# Designing an antibody Fv against a staphylococcal SarA/Rot family transcriptional regulator

Target sequence (residues cited without a prefix): VKKFFRDTKKKFNLNYEEIYILNHILRSESNEISSKEIAKCSEFKPYYLTKALQKLEELELVSKKRSLEDERTVIVIVTDSQKANIHKLISELEEYIKN

Starting Fv (heavy chain H: and light chain L:, each numbered sequentially): VH: EVQLVESGGGLVQPGGSLRLSCAASGFTFSKYFMNWVRQAPGKGLEWVGEIQPKKRSYTTHYAESVKGRFTISRDDSKNSLYLQMNSLKTEDTAVYYCARDAFTTTSGTYYYNAVDPWGQGTTVTVSS VL: DIVMTQTPLSLSVTPGQPASISCKSSQSLLLDLGYTYLNWVLQKPGQSPQRLIYEVSNRVSGVPDRFSGSGSGTDFTLKISRVEAEDVGVYYCMQDIEFWTFGQGTKLEIK

All structures and binding outcomes here are computed predictions, with no experimental measurements behind them.

## The heavy-chain loops and their light-chain neighbours

Trial 1. How does the starting Fv respond to H:Arg56→Asn with L:Gly34→Val?

Result: The pair ranks worse, so the starting Fv remains the parent sequence. H:Arg56 in CDR-H2 forms a salt bridge with target Glu17 and rests against Phe44, while L:Gly34 in CDR-L1 has a backbone hydrogen bond to Arg72. The variant cannot be placed reliably, but lost charge or a crowded loop could be responsible.

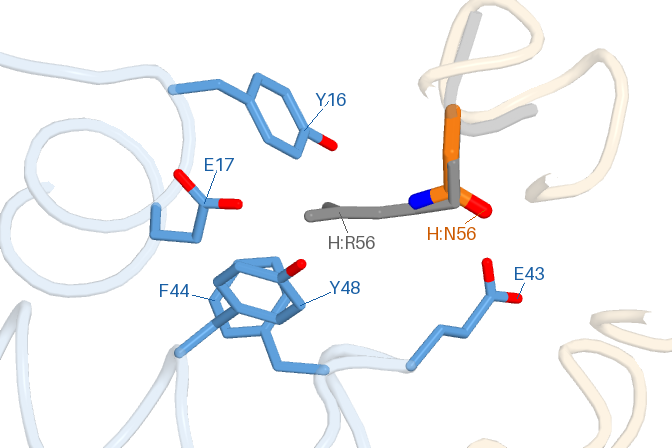
H:Arg56→Asn is overlaid on the parent pose near Glu17 and Phe44, with the old side chain gray, the new one orange and target residues blue. The close-ups each come from a single predicted structure, whose polar contacts are dashed; some don't hold up in repeat predictions, and the text doesn't count them.

Trial 2. What happens with L:Leu30→Trp and L:Leu31→Arg in CDR-L1?

Result: These mutations are expected to hurt. In the parent sequence, L:Leu30 touches Arg72, and L:Leu31 lies against Pro46 and Tyr47. The new contacts are uncertain, though a bulky ring and a positive charge may fit poorly where the leucines sit.

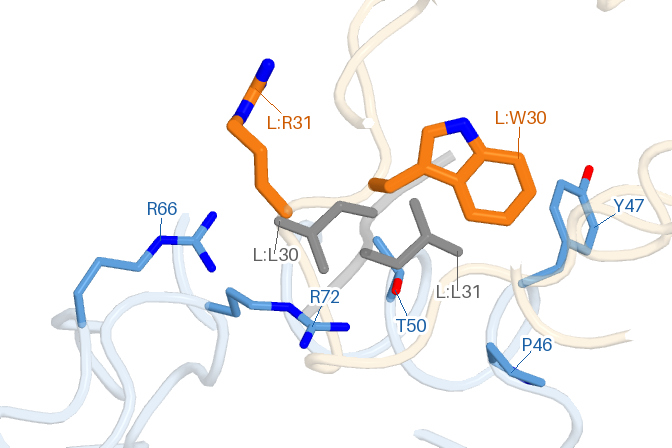
L:Leu30→Trp and L:Leu31→Arg are overlaid on the parent pose near Pro46, Tyr47 and Arg72.

Trial 3. How does H:Arg56→Lys fare alongside L:Glu98→Lys?

Result: The variant underperforms in silico. Lysine keeps the charge of H:Arg56 but lacks the flat guanidinium group that may suit Glu17 and Phe44. L:Glu98 in CDR-L3 contacts Tyr47. With no dependable model of the variant, neither mutation can be singled out.

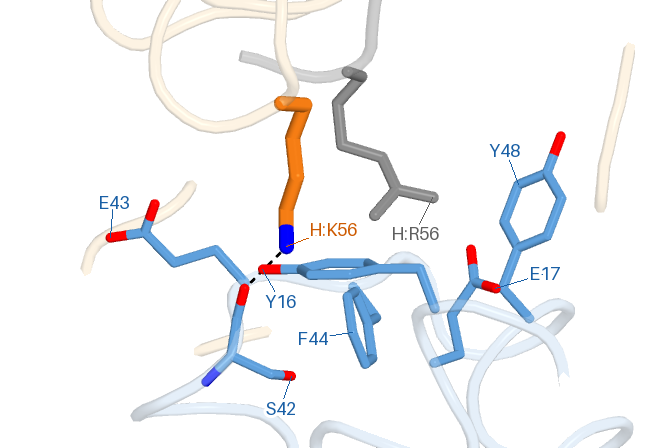
H:Arg56→Lys is shown with target Glu17, Glu43 and Phe44.

Trial 4. What follows from H:Ser107→Asp and L:Asp32→Asn?

Result: The calculation disfavors them. H:Ser107 in CDR-H3 only grazes Lys40, whereas L:Asp32 makes a salt bridge with Lys64 and backbone hydrogen bonds with Ser35 and Val74. Neutralizing this aspartate is the likelier cost, although the new arrangement is unresolved.

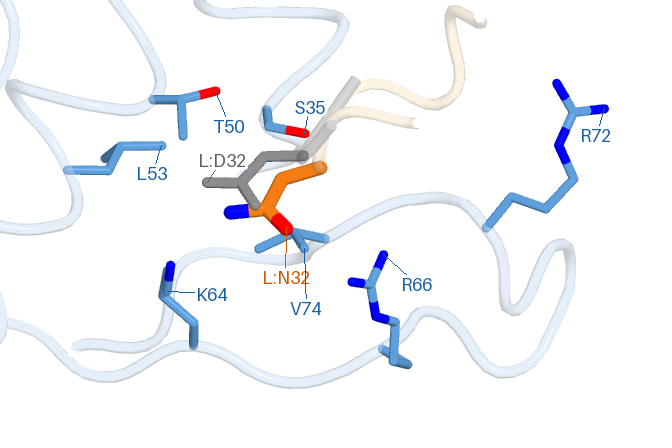
L:Asp32→Asn is overlaid on the parent pose near Ser35, Lys64 and Val74.

Trial 5. Where does H:Lys55→Arg with H:Asp101→Gln rank?

Result: It ranks worse than the parent sequence. H:Lys55 in CDR-H2 pairs with Glu43, and H:Asp101 in CDR-H3 pairs with Lys45. No clear binding mode emerges, but arginine could preserve its salt bridge and neutral glutamine cannot.

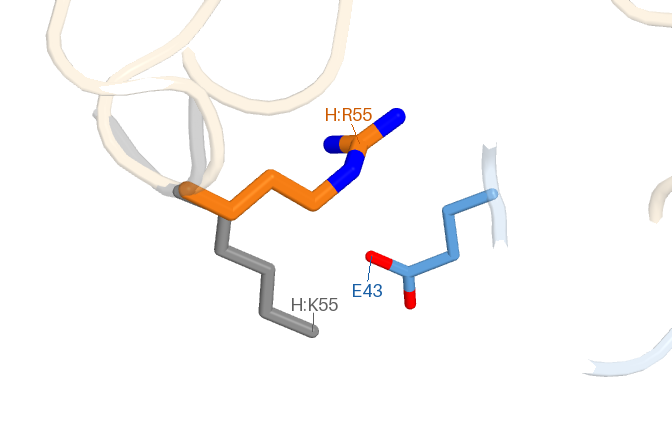
H:Lys55→Arg is overlaid on the parent pose beside Glu43.

## CDR-L3 and the surrounding loops

Trial 6. What is the effect of L:Gly34→Glu and L:Phe99→Leu?

Result: They are expected to reduce affinity. L:Gly34 hydrogen-bonds to Arg72, and L:Phe99 in CDR-L3 just brushes Tyr48. An acid near arginine looks attractive, but the loop may need glycine's flexibility; the variant's geometry is too uncertain to tell.

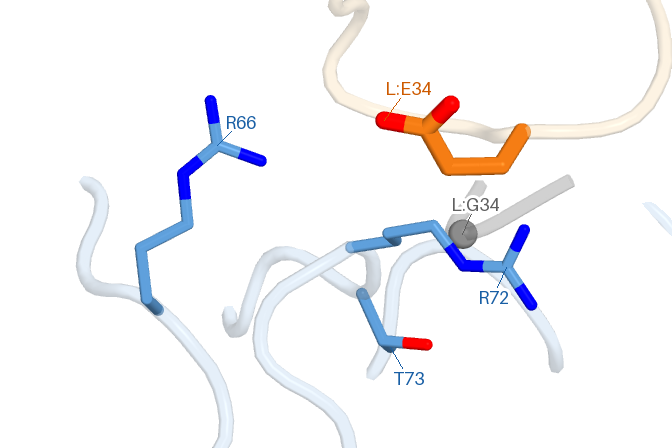
L:Gly34→Glu is shown with target Arg66, Arg72 and Thr73.

Trial 7. How do H:Phe103→Thr and L:Glu98→Lys perform together?

Result: This combination is disfavored by the calculation. H:Phe103 in CDR-H3 spans Glu43, Phe44 and Lys45, while L:Glu98 meets Tyr47. Threonine probably covers less surface than the ring, though no trustworthy structure confirms this.

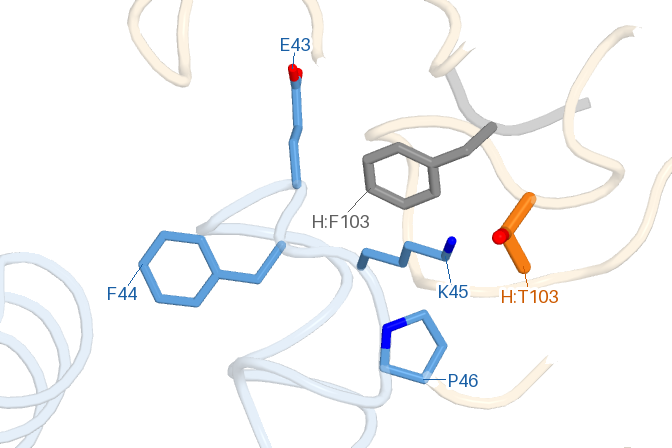
H:Phe103→Thr appears beside target Glu43, Phe44 and Lys45.

Trial 8. What comes of L:Gln27→Trp with L:Glu98→Lys?

Result: The pair ranks better and is carried into the parent sequence. L:Gln27 in CDR-L1 has no stable target contact, but tryptophan reaches Tyr47 and Lys51. L:Lys98 keeps the Tyr47 contact, adds Tyr48 and makes a backbone hydrogen bond to Lys45. Elsewhere, L:Asp32 gains a salt bridge with Arg66, while those from H:Glu50 to Lys45 and H:Arg56 to Glu17 disappear.

A broad ring and a long side chain plausibly cover the target's tyrosines better. Neither mutation is tested alone, and L:Glu98→Lys also occurs in two disfavored variants, so the credit belongs to the pair.

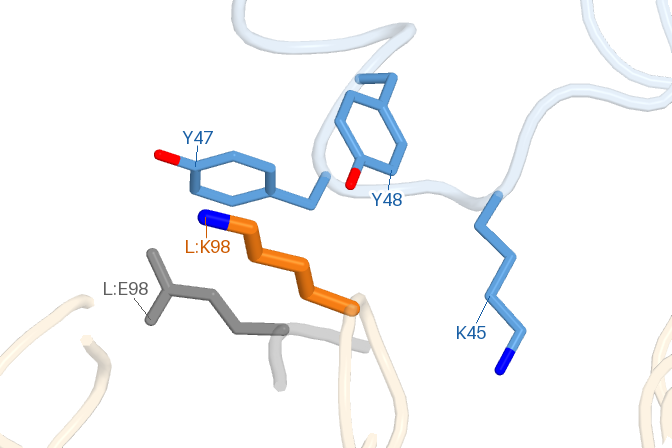
L:Glu98→Lys is shown with target Lys45, Tyr47 and Tyr48.

## The light-chain face

Trial 9. How do L:Asp32→Ser and L:Tyr35→Leu affect the design?

Result: Together they are expected to hurt. L:Asp32 now bridges both Lys64 and Arg66, whereas L:Tyr35 has no persistent target contact. The new contacts are unknown, but short, neutral serine cannot supply either salt bridge.

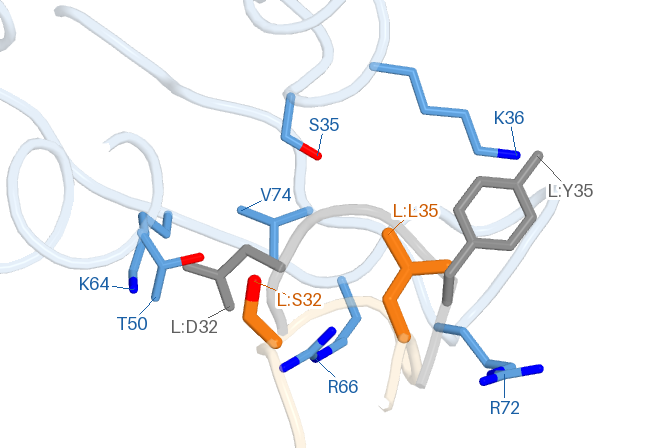
L:Asp32→Ser and L:Tyr35→Leu are overlaid on the parent pose near Lys64, Arg66 and Arg72.

Trial 10. What about L:Leu33→Asp with L:Tyr37→Val in CDR-L1?

Result: The variant ranks far worse. L:Leu33 nestles among Ser35, Ala39, Pro46 and Leu49, and L:Tyr37 also leans on Pro46. The model settles on no placement, but burying a charge in this mostly nonpolar patch while removing a ring is likely costly.

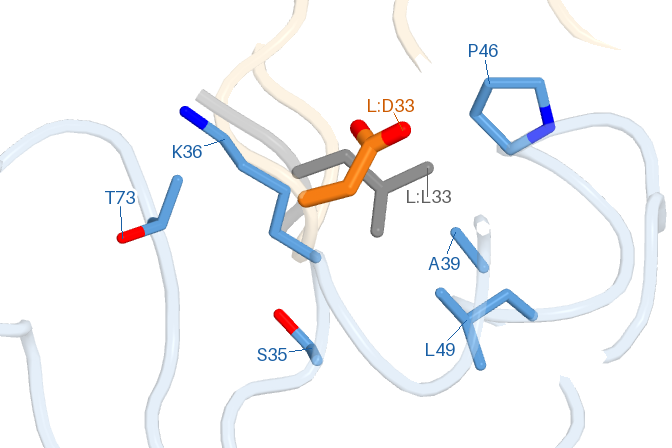
L:Leu33→Asp appears among target Ser35, Ala39, Pro46 and Leu49.

Trial 11. How does L:Trp27→Gln fare with L:Asp32→Glu?

Result: It underperforms the parent sequence in silico. The reversion removes the ring that meets Tyr47 and Lys51. Glutamate retains the charge of L:Asp32, but its extra carbon may misalign the bonds to Ser35, Lys64, Arg66 and Val74. Without a reliable structure, either explanation remains possible.

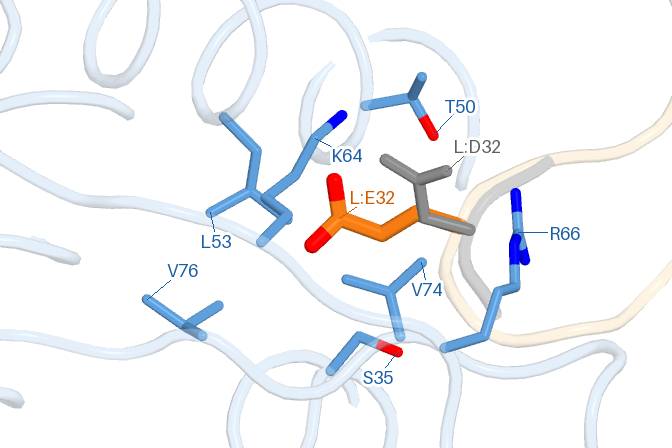
L:Asp32→Glu is overlaid on the parent pose near Ser35, Lys64 and Arg66.

Trial 12. What do L:Ile97→Ala and L:Trp100→Ile do in CDR-L3?

Result: Reduced affinity is expected. L:Ile97 lies against Tyr47 and shares a main-chain hydrogen bond with it, while L:Trp100 has only marginal contact with Lys45. Alanine could keep that bond but offers less nonpolar surface, a tentative explanation because the variant's placement is unclear.

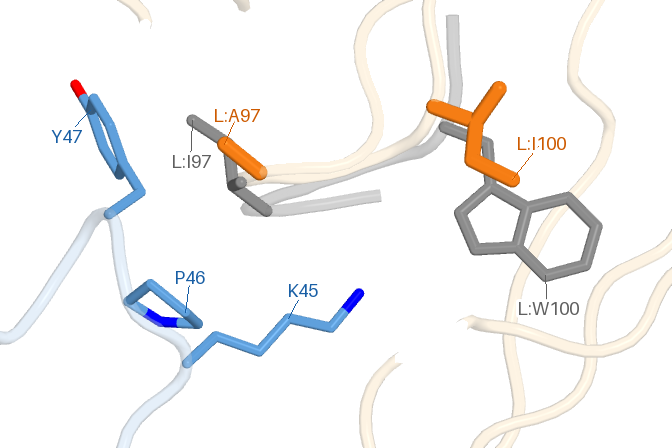
L:Ile97→Ala and L:Trp100→Ile are shown with target Lys45, Pro46 and Tyr47.

## Around target Ala39, Pro46 and Arg66

Trial 13. Where does L:Leu31→Arg with L:Leu33→Phe rank?

Result: It ranks far worse than the parent sequence. L:Leu31 now contacts Pro46 and Thr50, and L:Leu33 occupies the patch by Ala39 and Leu49. Arginine adds charge and phenylalanine adds rigid bulk, which this surface may not accommodate, though no firm model shows a clash.

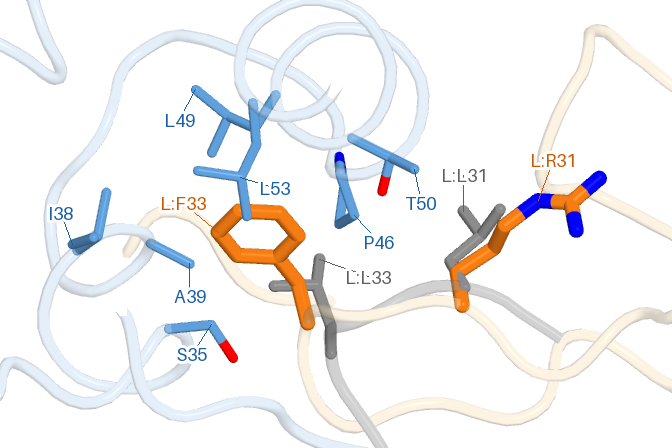
L:Leu31→Arg and L:Leu33→Phe appear with target Ala39, Pro46, Leu49 and Thr50.

Trial 14. What happens with H:Phe33→Asp and L:Leu33→Val?

Result: The calculation strongly favors the pair, and both mutations join the parent sequence. H:Phe33 in CDR-H1 simply rests against Lys45, whereas aspartate forms a salt bridge with it. L:Val33 gives up Ser35 but keeps Ala39, Pro46 and Leu49, and adds a main-chain hydrogen bond with Arg72.

Elsewhere, H:Arg56 hydrogen-bonds to the Glu43 backbone, and Arg66 gains contact with L:Leu30 and a backbone hydrogen bond with L:Leu31. H:Phe103 leaves Glu43 and Phe44, and L:Gly34 loses its earlier bond to Arg72. Charge pairing and a better-seated CDR-L1 may both contribute, but their shares cannot be separated.

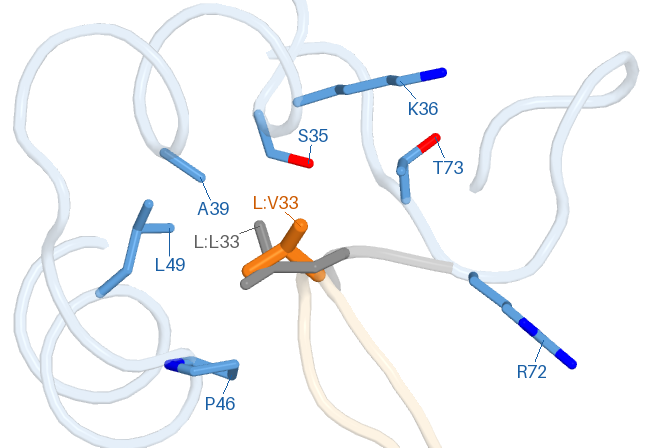
L:Leu33→Val is shown with target Ala39, Pro46, Leu49 and Arg72.

Trial 15. How do L:Leu31→Asn and L:Gly34→Tyr perform?

Result: They are expected to reduce affinity sharply. L:Leu31 contacts Pro46, Thr50 and Arg66, while L:Gly34 now bonds to Arg72 main chain to main chain. The variant's contacts cannot be established, but polar asparagine may weaken the packing, and tyrosine may distort the loop.

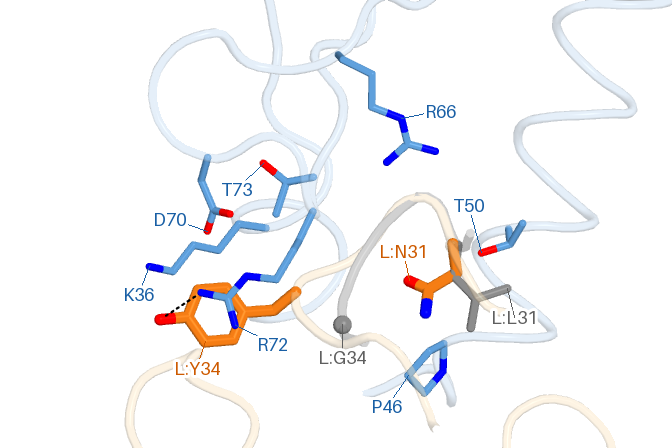
L:Leu31→Asn and L:Gly34→Tyr appear with target Pro46, Thr50, Arg66 and Arg72.

Trial 16. What is the effect of H:Thr105→Phe with L:Asn58→Lys?

Result: The variant outperforms the parent sequence in silico and replaces it. H:Thr105 in CDR-H3 has no lasting target contact at this stage, and phenylalanine only skims Ala39. In CDR-L2, neither L:Asn58 nor its replacement engages the target consistently, and a salt bridge from L:Glu55 to Arg72 is lost. The contacts do not explain the gain.

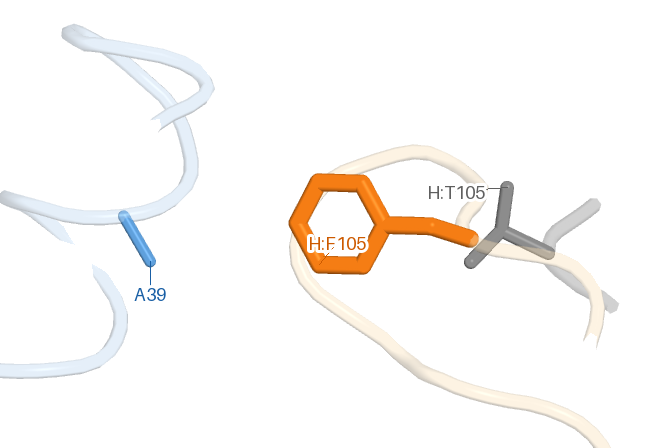
H:Thr105→Phe is shown beside target Ala39.

Trial 17. What follows from L:Leu30→Glu and L:Leu31→Ile?

Result: The pair is heavily disfavored by the calculation. L:Leu30 lies along Arg66, and L:Leu31 hydrogen-bonds to that residue while touching Pro46 and Thr50. Glutamate could pair with arginine but sacrifices nonpolar surface, and isoleucine branches closer to the backbone. Either might unsettle the loop, though the new geometry is undetermined.

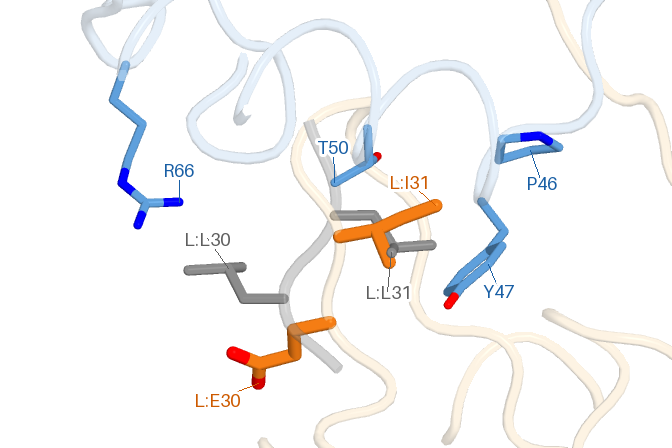
L:Leu30→Glu and L:Leu31→Ile appear with target Pro46, Thr50 and Arg66.

## The whole interface

The best design comes from trial 16 and ranks far better than the start. It carries H:Phe33→Asp, H:Thr105→Phe, L:Gln27→Trp, L:Leu33→Val, L:Asn58→Lys and L:Glu98→Lys.

Final sequence: VH: EVQLVESGGGLVQPGGSLRLSCAASGFTFSKYDMNWVRQAPGKGLEWVGEIQPKKRSYTTHYAESVKGRFTISRDDSKNSLYLQMNSLKTEDTAVYYCARDAFTFTSGTYYYNAVDPWGQGTTVTVSS VL: DIVMTQTPLSLSVTPGQPASISCKSSWSLLLDVGYTYLNWVLQKPGQSPQRLIYEVSKRVSGVPDRFSGSGSGTDFTLKISRVEAEDVGVYYCMQDIKFWTFGQGTKLEIK

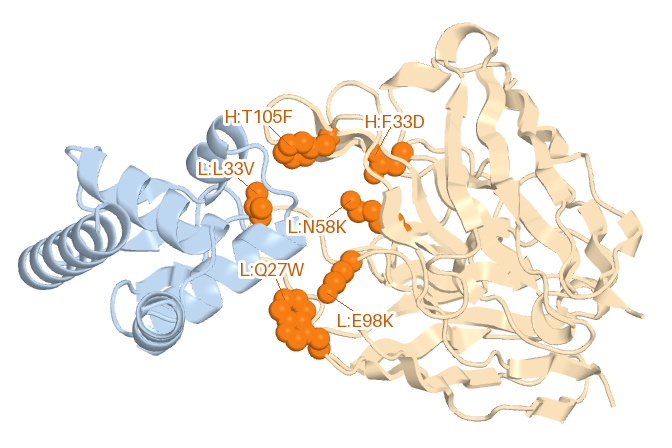
The final complex shows the target in pale blue and the binder in pale orange, with side chains that differ from the start as orange spheres.

The predictions favor an interface carried largely by CDR-L1: L:Asp32 pairing with Lys64 and Arg66, compact nonpolar L:Val33 against Ala39, Pro46 and Leu49, and flexible L:Gly34 beside Arg72. They also favor keeping L:Leu30 against Arg66 and L:Leu31 against Pro46 and Thr50. Around this loop, the preferred design meets Lys45 with acidic H:Asp33, bonds to the Glu43 backbone through H:Arg56, and surrounds Tyr47 with the large side chains of L:Trp27, L:Ile97 and L:Lys98. Aromatic H:Tyr110 and L:Tyr35 cover Pro46 and Arg72, respectively.

Because every mutation is tested in a pair, rules for single positions remain inferences. Within that limit, the predictions argue against neutralizing or lengthening L:Asp32, putting charge or an aromatic ring in place of L:Val33, adding a side chain at L:Gly34, and replacing L:Leu30, L:Leu31 or H:Arg56.